Scientist: The target is PhnG from Desulfobulbaceae, a protein of the phosphonate C-P lyase system. Its sequence is: MQIKRENLNDLLQEIAREDVQHLADRISRRAVIHILQHSTQHTLLVPVFDPVSQSRFYSGEALVTSAVVQVNGCNGWAMVMDDQPELALAIAVLDGAWGAVLFREDIARLVQQGIRSRTLTRQRQQNEVAATEVNFDLL

The starting binder is a nanobody, numbered sequentially along its chain: QVQLQESGGGLVQPGGSLRLSCAASGSISDAYSMGWYRQPPGKQREWVATIYLLGSTEYADSVKGRFAISRDNAKNTVYLQMNDLKPEDTAVYYCNAKWHRGESWGQGTQVTVSS

In silico complex, binder last:
């Protein structure tokens, strides 16, 4: 699968955070990094469409953490679920490095681990559903 | 230019502990490294410890396991926790911060380890 930059933010959240943080640290030792926005918590409204009323209402709020950096002059951005300031900063660094054409092979390896992990999770869930199906004999 | 000021030095007995602080006059959040150096009496300045932007650390062999460097970007401060101090740790300790466009040094704080 060809890695698209717009997918990095989501895919990197599928990986052990320690691996993401370790690569971000290696990048930070080799590149010029400026933090444009330190990790910041936000709440996002969660819209729900009601097909009966044909209207939208908000069912709740989601907590996220975002960060913005520059890596060798290339902006990097992250938004991660929950209060995870270290992970947000690390993903922003990886995003900026990808844009600056730095460490792409290492970043790609991490992303492929995320894709593989998601695929295994989906297969396990499908197998569990199939194992719980009940055969019905109409006699 | 960011100015650095060390504090926390003093006289301590062998085996004792001290915590050095380095306060910056401005943001250190994008310094690619912060570090501590020391100059023993009559000797050249030598590297002690470094902390990098995202938190990894390195130490000189002579202080590994005894010293711990940390940084608090919200307070613009770097710390050096020094444990199990020995007479050979006697020196003026200097704080350093490095950006890709330059670096800053503190004026130093004296640490004396003597029985």
């Amino acid at each position: 699968m060809q890695i698209k930059r717009e997918n990095l933010n989501d895919l990197l959240q599928e990986i052990a955070r320690e691996d993401v943080q370790h690569l971000a640290d290696r990048i930070s030792r080799r590149a010029v990094i400026h933090i444009l926005q330190h990790s910041t918590q936000h709440t996002l409204l969660v819209p729900v469409f009601d097909p009966v009323s044909q209207s939208r209402f908000y069912s709740g709020e989601a907590l996220v953490t975002s960060a913005v950096v520059q890596v060798n002059g290339c902006n990097g951005w992250a938004m991660v679920m929950d209060d995870q300031p270290e992970l947000a900063l690390a993903i922003a660094v990886l995003d900026g490095a990808w844009g600056a054409v730095l460490f792409r092979e290492d970043i790609a390896r991490l992303v492929q681990q995320g894709i593989r992990s998601r695929t295994l999770t989906r297969q396990r869930q499908q197998n569990e559903v199939a194992a719980t199906e009940v055969n019905f004999d109409l006699l | 230019q960011v100015q650095l000021q060390e504090s926390g030095g003093g006289l301590v007995q062998p085996g004792g502990s001290l915590r050095l602080s380095c306060a910056a006059s401005g943001s250190i959040s994008d310094a690619y490294s912060m570090g501590w150096y020391r100059q023993p009496p009559g000797k050249q300045r030598e590297w002690v410890a470094t902390i990098y932007l995202l938190g990894s650390t390195e130490y000189a062999d002579s202080v590994k396991g005894r010293f711990a460097i940390s940084r608090d970007n919200a307070k613009n401060t770097v710390y050096l926790q020094m444990n199990d101090l020995k007479p050979e740790d006697t020196a003026v300790y200097y704080c350093n911060a490095k950006w890709h466009r330059g670096e800053s040094w503190g004026q130093g704080t004296q640490v004396t380890v003597s029985s």

What is the site like?

Colleague: It takes in parts of two helices, a strand and nearby loops. Bear in mind that every structure and outcome here comes from computation, with no assay behind it.

Scientist: The first trial puts phenylalanine in place of the binder's His100, in CDR3. The starting design has no reliable placement on the target, so the old contacts are unknown. Does this strengthen or weaken the complex?

Colleague: It is predicted to weaken it. The placement stays uncertain, so contacts offer no explanation.

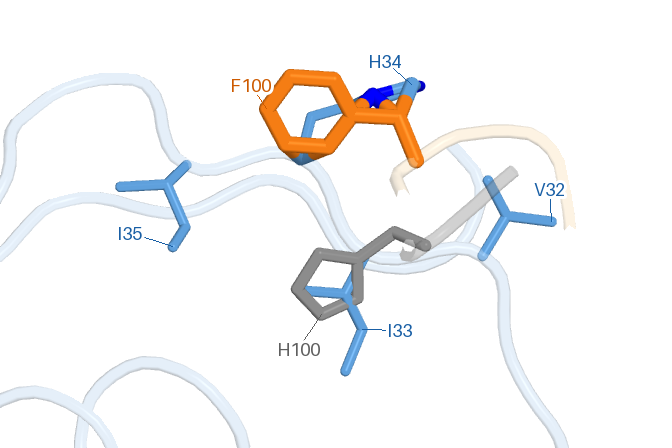
Phenylalanine (orange) in place of His100 (gray), with the old binder laid onto the new pose and the target's Val32, Ile33, His34 and Ile35 in blue. The close-ups each come from a single predicted structure, whose polar contacts are dashed; the text goes by what most predictions agree on, which may be fewer bonds.

Scientist: Back on the starting design, valine goes in place of Tyr52, in CDR2, whose contacts are also unknown. Good or bad for binding?

Colleague: Bad, by the prediction. Again there is no dependable structure to interpret, and the start remains the running best.

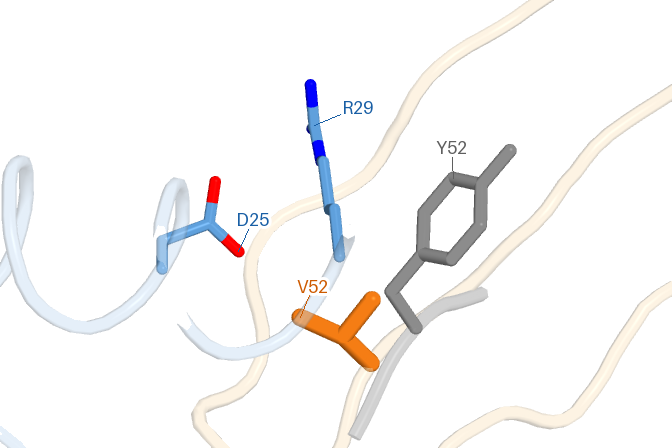
Valine in place of Tyr52, with the target's Asp25 and Arg29.

Scientist: Next door in CDR2, Leu53 has no known partners either. True or false: methionine in its place makes a weaker binder.

Colleague: False, predicted binding becomes far stronger, and this is the new running best. Met53 lies against the target's Ser28, Ile33 and Ile35, while its backbone hydrogen-bonds to Asp25. A long, flexible side chain may reach those greasy strand residues better than branched leucine.

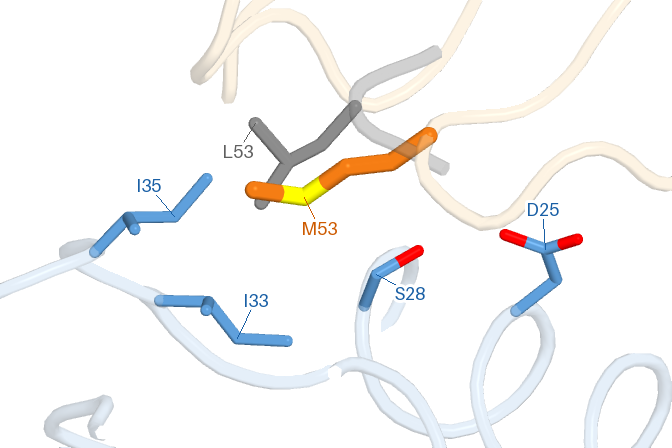
Methionine in place of Leu53, with the target's Asp25, Ser28, Ile33 and Ile35.

Scientist: Now tyrosine in place of Leu54 and aspartate in place of Gly55, both in CDR2. Both backbones hydrogen-bond to the target's Asp25. Leu54's also bonds to Gln21, and it rests against Ala24, Asp25, Leu89 and Ala90. Is the pair neutral for binding?

Colleague: No, it's predicted to be very detrimental, and the placement becomes unreliable. Aspartate might repel Asp25, or tyrosine's hydroxyl might suit the greasy patch poorly; this trial can't separate them.

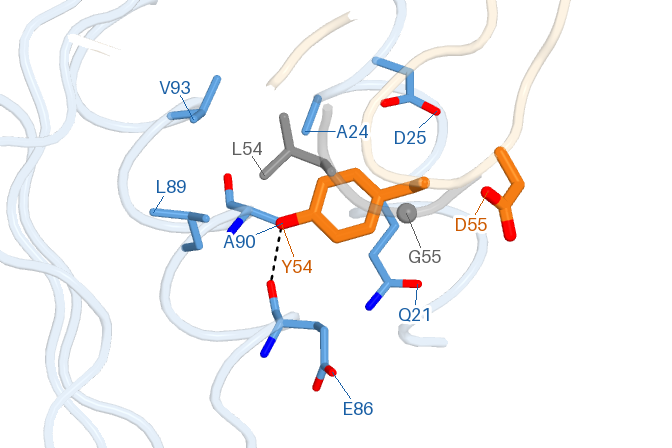
Tyrosine in place of Leu54 and aspartate in place of Gly55, with target residues including Ala24, Asp25 and Leu89.

Scientist: Met53 touches the target's Ser28, Ile33 and Ile35 and bonds to Asp25. Is binding lost with asparagine in its place?

Colleague: Yes, predicted binding declines sharply, leaving no trustworthy pose. Short, polar asparagine probably can't supply methionine's hydrophobic reach, so Met53 stays.

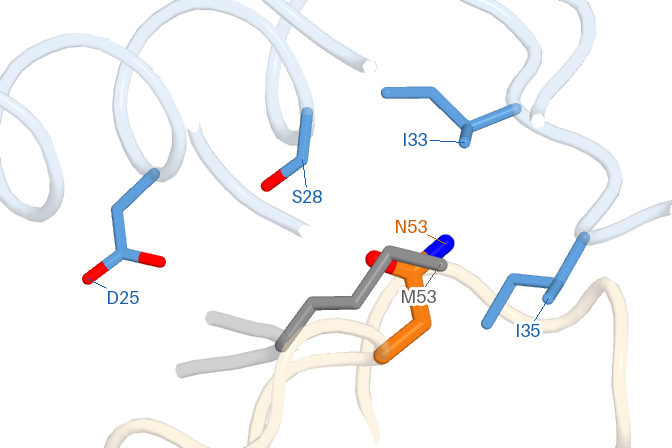
Asparagine in place of Met53, with the target's Asp25, Ser28, Ile33 and Ile35.

Scientist: Take phenylalanine in place of Leu54, which lies by the target's Ala24, Leu89 and Ala90, and threonine in place of Ser56, a CDR2 residue bonding to Asp25 through backbone and side chain. Does that strengthen or weaken the complex?

Colleague: It strengthens the modelled complex, and both carry forward. Phe54 gives up Ala90 and the bond to Gln21 but reaches the target's Ile33 and Val93, while Thr56 keeps serine's bonds. The ring may fill the hydrophobic patch better, though neither replacement is tested alone.

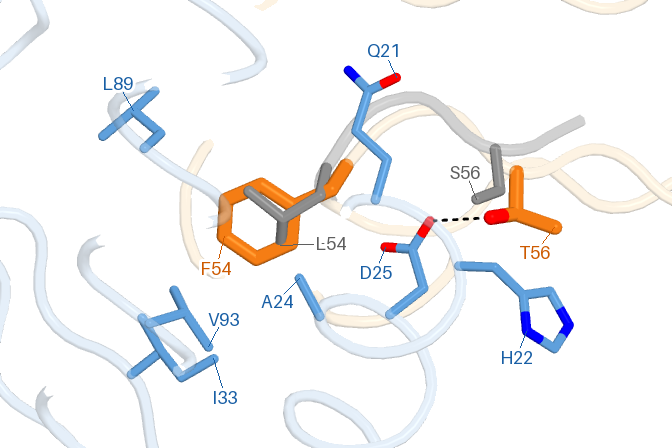
Phenylalanine in place of Leu54 and threonine in place of Ser56, with target residues including Asp25, Ile33, Leu89 and Val93.

Scientist: Next come leucine in place of Tyr32, in CDR1, and phenylalanine in place of Tyr52. Tyr32 leans on the target's Ser28 and Arg29, and Tyr52 on Asp25 and Arg29. Good or bad?

Colleague: Very bad for predicted binding. Phe52 keeps its partners, but Leu32 only grazes Ser28. The binder's Met53 also loses Ser28, and His100 loses its packing with Arg29 and Arg30. That suggests the missing ring at 32 matters, without proving it.

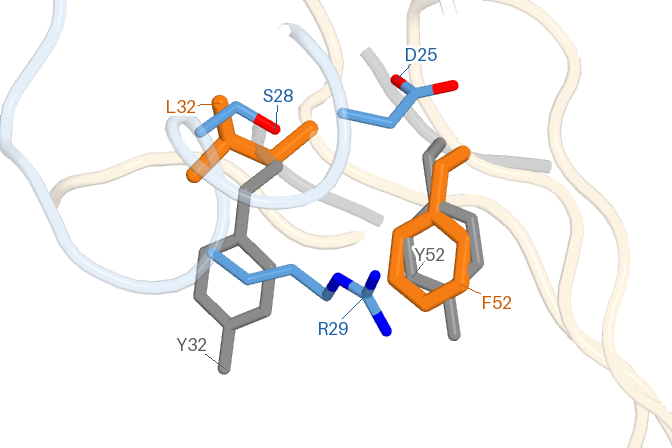
Leucine in place of Tyr32 and phenylalanine in place of Tyr52, with the target's Asp25, Ser28 and Arg29.

Scientist: Gly55 and Thr56 both hydrogen-bond to the target's Asp25. True or false: proline in place of Gly55, with leucine in place of Thr56, weakens binding.

Colleague: True, it's expected to be far weaker, with no settled placement. Proline lacks a backbone NH and restricts the turn, and leucine lacks a hydroxyl, so either could upset the hold on Asp25.

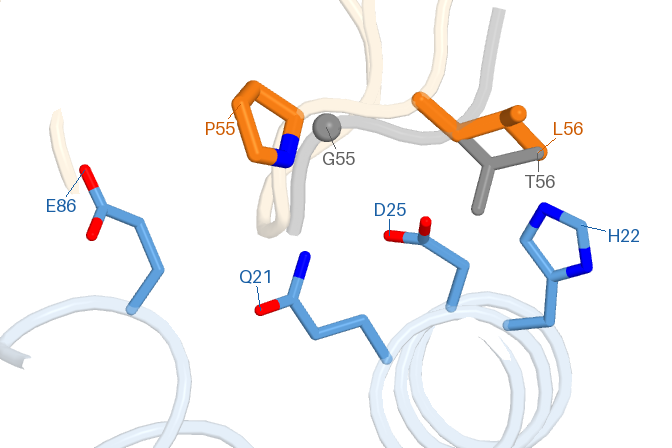
Proline in place of Gly55 and leucine in place of Thr56, with the target's Gln21, His22, Asp25 and Glu86.

Scientist: In the running best, His100 hydrogen-bonds to the backbone of the target's Ser28 and Ala31 and contacts Arg29 through Val32. Is phenylalanine in its place neutral in this setting?

Colleague: No, the prediction is strongly detrimental. Phe100 retains only Val32, and although the binder's Phe54 gains Gln21, Met53 loses Ser28 and Ile33. Histidine's ring nitrogens likely provide anchoring that an all-carbon ring cannot.

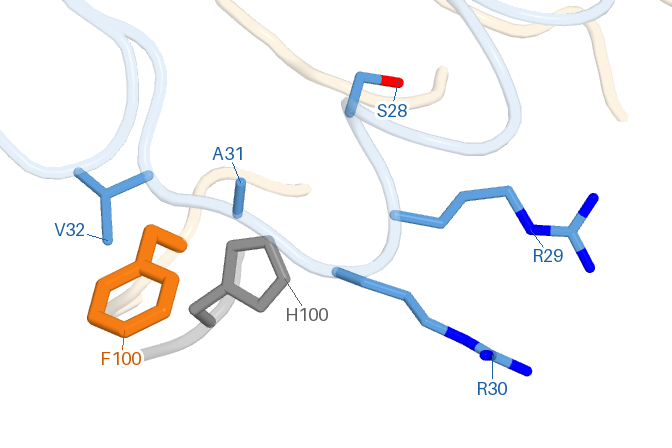
Phenylalanine in place of His100, with the target's Ser28 through Val32.

Scientist: Thr56 bonds to the target's Asp25 by both backbone and side chain. Is binding lost with isoleucine in its place?

Colleague: Yes, modelled binding falls steeply. Ile56 keeps the backbone bond and adds contact with the target's His22, but the side-chain bond is gone. A hydroxyl probably suits that neighboring carboxylate better than hydrocarbon does.

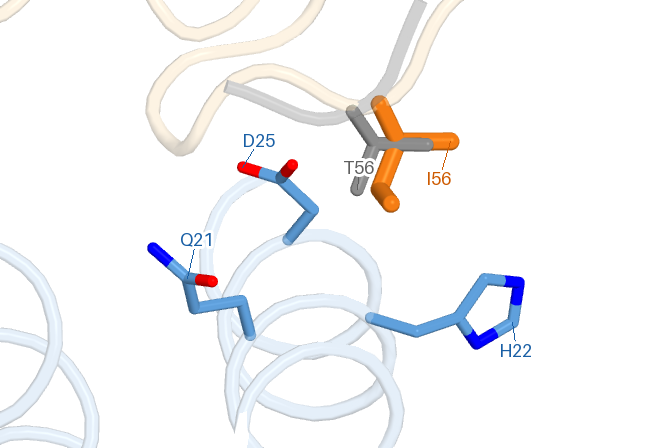
Isoleucine in place of Thr56, with the target's Gln21, His22 and Asp25.

Scientist: Tyr52 sits against the target's Asp25 and Arg29. Does asparagine in its place strengthen or weaken the complex?

Colleague: It strengthens it in the prediction, giving a new running best. Asn52 touches only Asp25, and the binder's residues 53, 54 and 56 lose their backbone bonds to it. However, Met53 gains the target's Leu89, Phe54 gains Gln21, and His100 bonds to Arg29's backbone. Perhaps a small polar residue lets the loops reseat; size alone seems insufficient, given valine's result in the starting design.

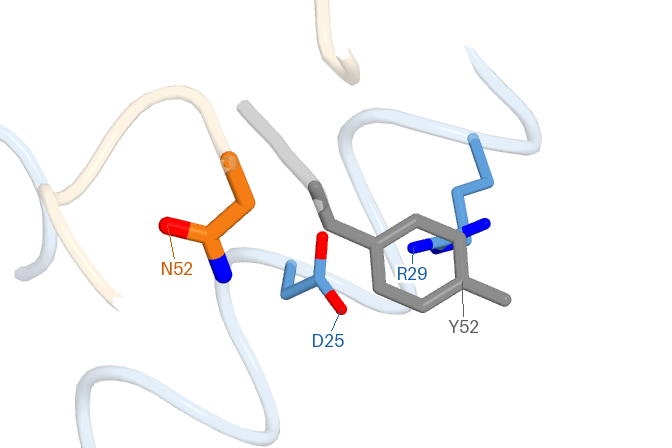
Asparagine in place of Tyr52, with the target's Asp25 and Arg29.

Scientist: Consider leucine in place of Tyr32 with tyrosine in place of Phe54. Tyr32 meets the target's Ser28 and Arg29, and Phe54 now meets Gln21, Ala24, Asp25, Leu89, Ala90 and Val93. Good or bad?

Colleague: Very bad, as computed, and no convincing pose remains. Losing the ring at 32 or burying a hydroxyl at 54 could be responsible. Each also appeared in an earlier unfavorable pair, but neither is isolated.

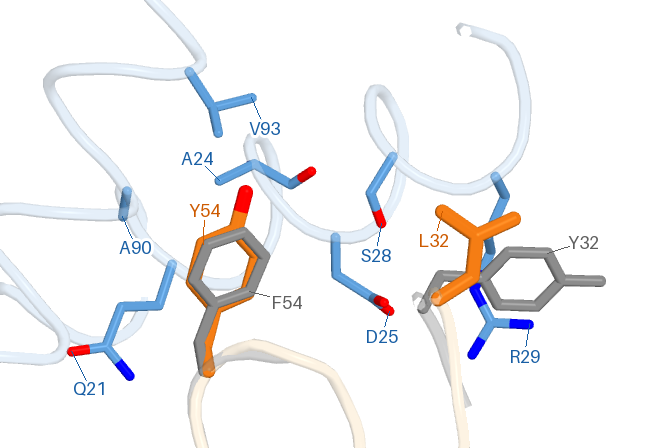
Leucine in place of Tyr32 and tyrosine in place of Phe54, laid onto the earlier pose, with target residues including Ala24, Ser28, Arg29 and Val93.

Scientist: The binder's Asp30, in CDR1, touches the target's Ile35. True or false: asparagine in its place weakens binding.

Colleague: False; predicted binding barely shifts. Asn30 trades that contact for a hydrogen bond to the target's Ile33 backbone, and Met53 picks up Ile35. The charge seems dispensable, but with no clear gain, Asp30 stays.

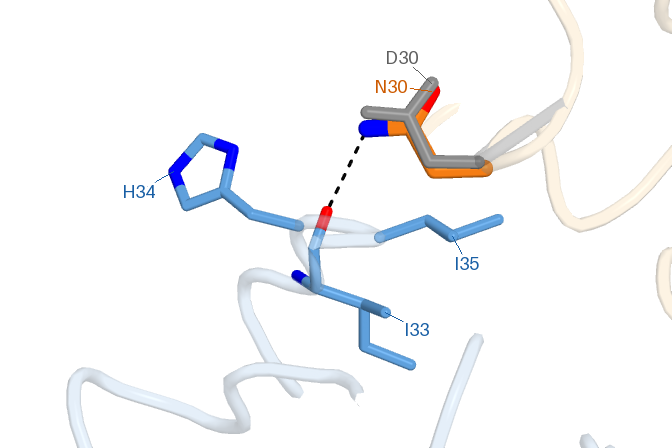
Asparagine in place of Asp30, with the target's Ile33, His34 and Ile35.

Scientist: Now serine in place of Thr56, plus phenylalanine in place of His100. Thr56 by now only brushes the target's Gln21, while His100 bonds to Arg29's backbone and contacts Arg29, Arg30 and Ala31. Is this neutral?

Colleague: No, it's expected to be highly detrimental, and the placement turns uncertain. Serine keeps a hydroxyl, so the lost histidine is the likelier cause, though the pair can't establish that.

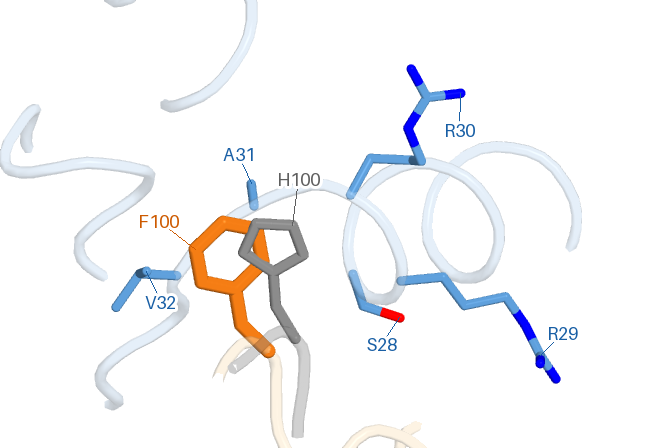
Serine replaces Thr56 in this variant, laid onto the earlier pose to show phenylalanine in place of His100 with the target's Ser28 through Val32.

Scientist: Is binding lost with only phenylalanine in place of His100, from those same contacts, and Thr56 kept?

Colleague: Yes, predicted binding drops heavily, again without a dependable pose. This replacement is enough by itself, supporting the idea that position 100 needs to hydrogen-bond to the target's backbone.

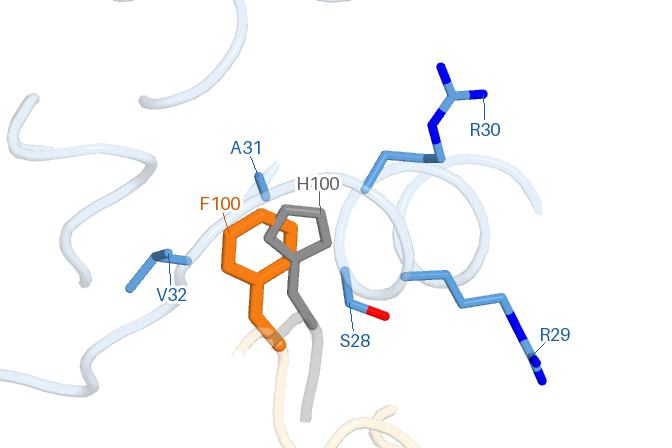
Phenylalanine in place of His100, laid onto the earlier pose, with the target's Ser28 through Val32.

Scientist: Tyr32 still rests on the target's Ser28 and Arg29. Does asparagine in its place strengthen or weaken the complex?

Colleague: It greatly weakens the predicted complex. Asn32 hydrogen-bonds to Ser28's backbone but loses the packing. A broad ring against arginine is probably worth more here than the new bond.

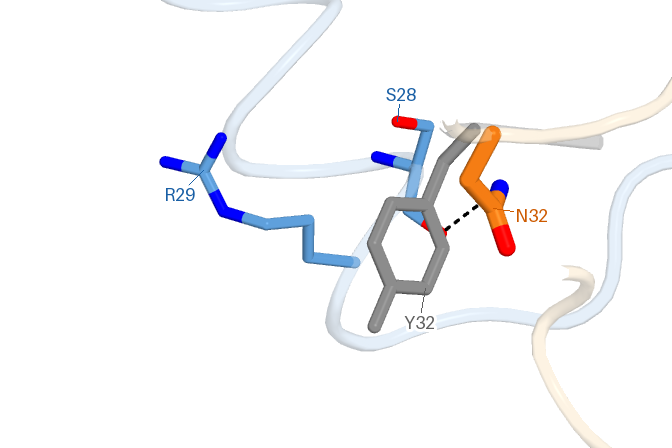
Asparagine in place of Tyr32, with the target's Ser28 and Arg29.

Scientist: Also in CDR1, take threonine in place of Ser29, which just skims the target's Ile35 and His38, and lysine in place of Tyr32, beside Ser28 and Arg29. Good or bad?

Colleague: Very bad in the prediction. Thr29 sits closer to both partners, Asn52 bonds to Asp25 and His100 gains Val32, but Lys32 hardly reaches Ser28. Met53 loses the target's Leu89, and His100 loses Arg30 and its bond to Arg29. Lysine lacks the ring and may repel arginine, though threonine's share is unknown.

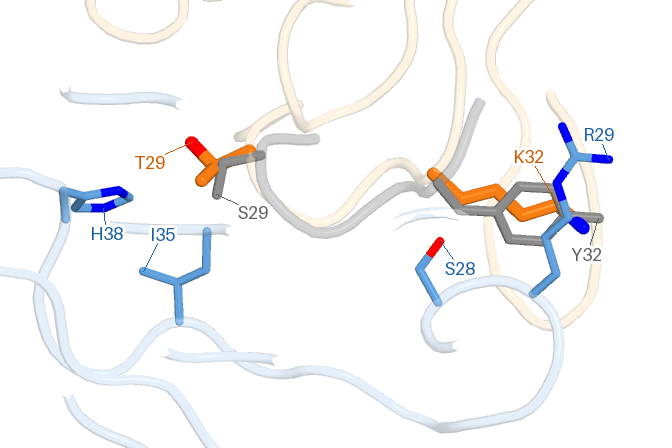
Threonine in place of Ser29 and lysine in place of Tyr32, with the target's Ser28, Arg29, Ile35 and His38.

Scientist: Met53 touches the target's Ser28, Ile33 and Leu89, and Phe54 covers the patch around Ala24, Leu89 and Val93. True or false: isoleucine in place of Met53, with histidine in place of Phe54, weakens binding.

Colleague: True, it's predicted to be much weaker, and the pose is no longer credible. Branched isoleucine may lack reach, and histidine may be too polar; either could explain it.

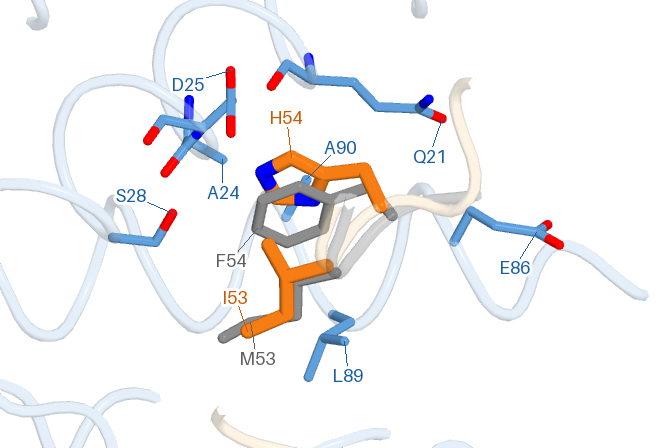
Isoleucine in place of Met53 and histidine in place of Phe54, laid onto the earlier pose, with target residues including Ala24, Ser28, Leu89 and Ala90.

Scientist: Which design comes out best overall?

Colleague: The one carrying Asn52, Met53, Phe54 and Thr56. It has a confidently modelled interface and far better predicted binding than the start: QVQLQESGGGLVQPGGSLRLSCAASGSISDAYSMGWYRQPPGKQREWVATINMFGTTEYADSVKGRFAISRDNAKNTVYLQMNDLKPEDTAVYYCNAKWHRGESWGQGTQVTVSS

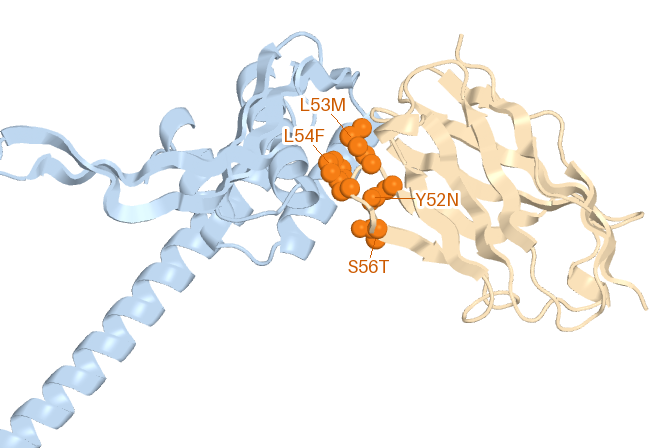
The final complex, with the target pale blue, the binder pale orange and side chains that differ from the start as orange spheres.

Scientist: So what does this target want from a binder?

Colleague: The predictions favor a hydrophobic center in CDR2: flexible methionine at 53 against the target's Ser28, Ile33 and Leu89, and phenylalanine at 54 against the helical patch around Ala24, Leu89, Ala90 and Val93. Beside it, they favor small, polar asparagine at 52 near Asp25, tyrosine at 32 against Ser28 and Arg29, and histidine at 100 bonding to the target's backbone. Binder position 30 accepts aspartate or asparagine.

They disfavor phenylalanine at 100, asparagine at 32 or 53, and isoleucine at 56, at least while that position bonds to Asp25. Other non-aromatic residues at 32, polar rings at 54 and replacements of Gly55 also look risky, though that evidence comes only from paired changes.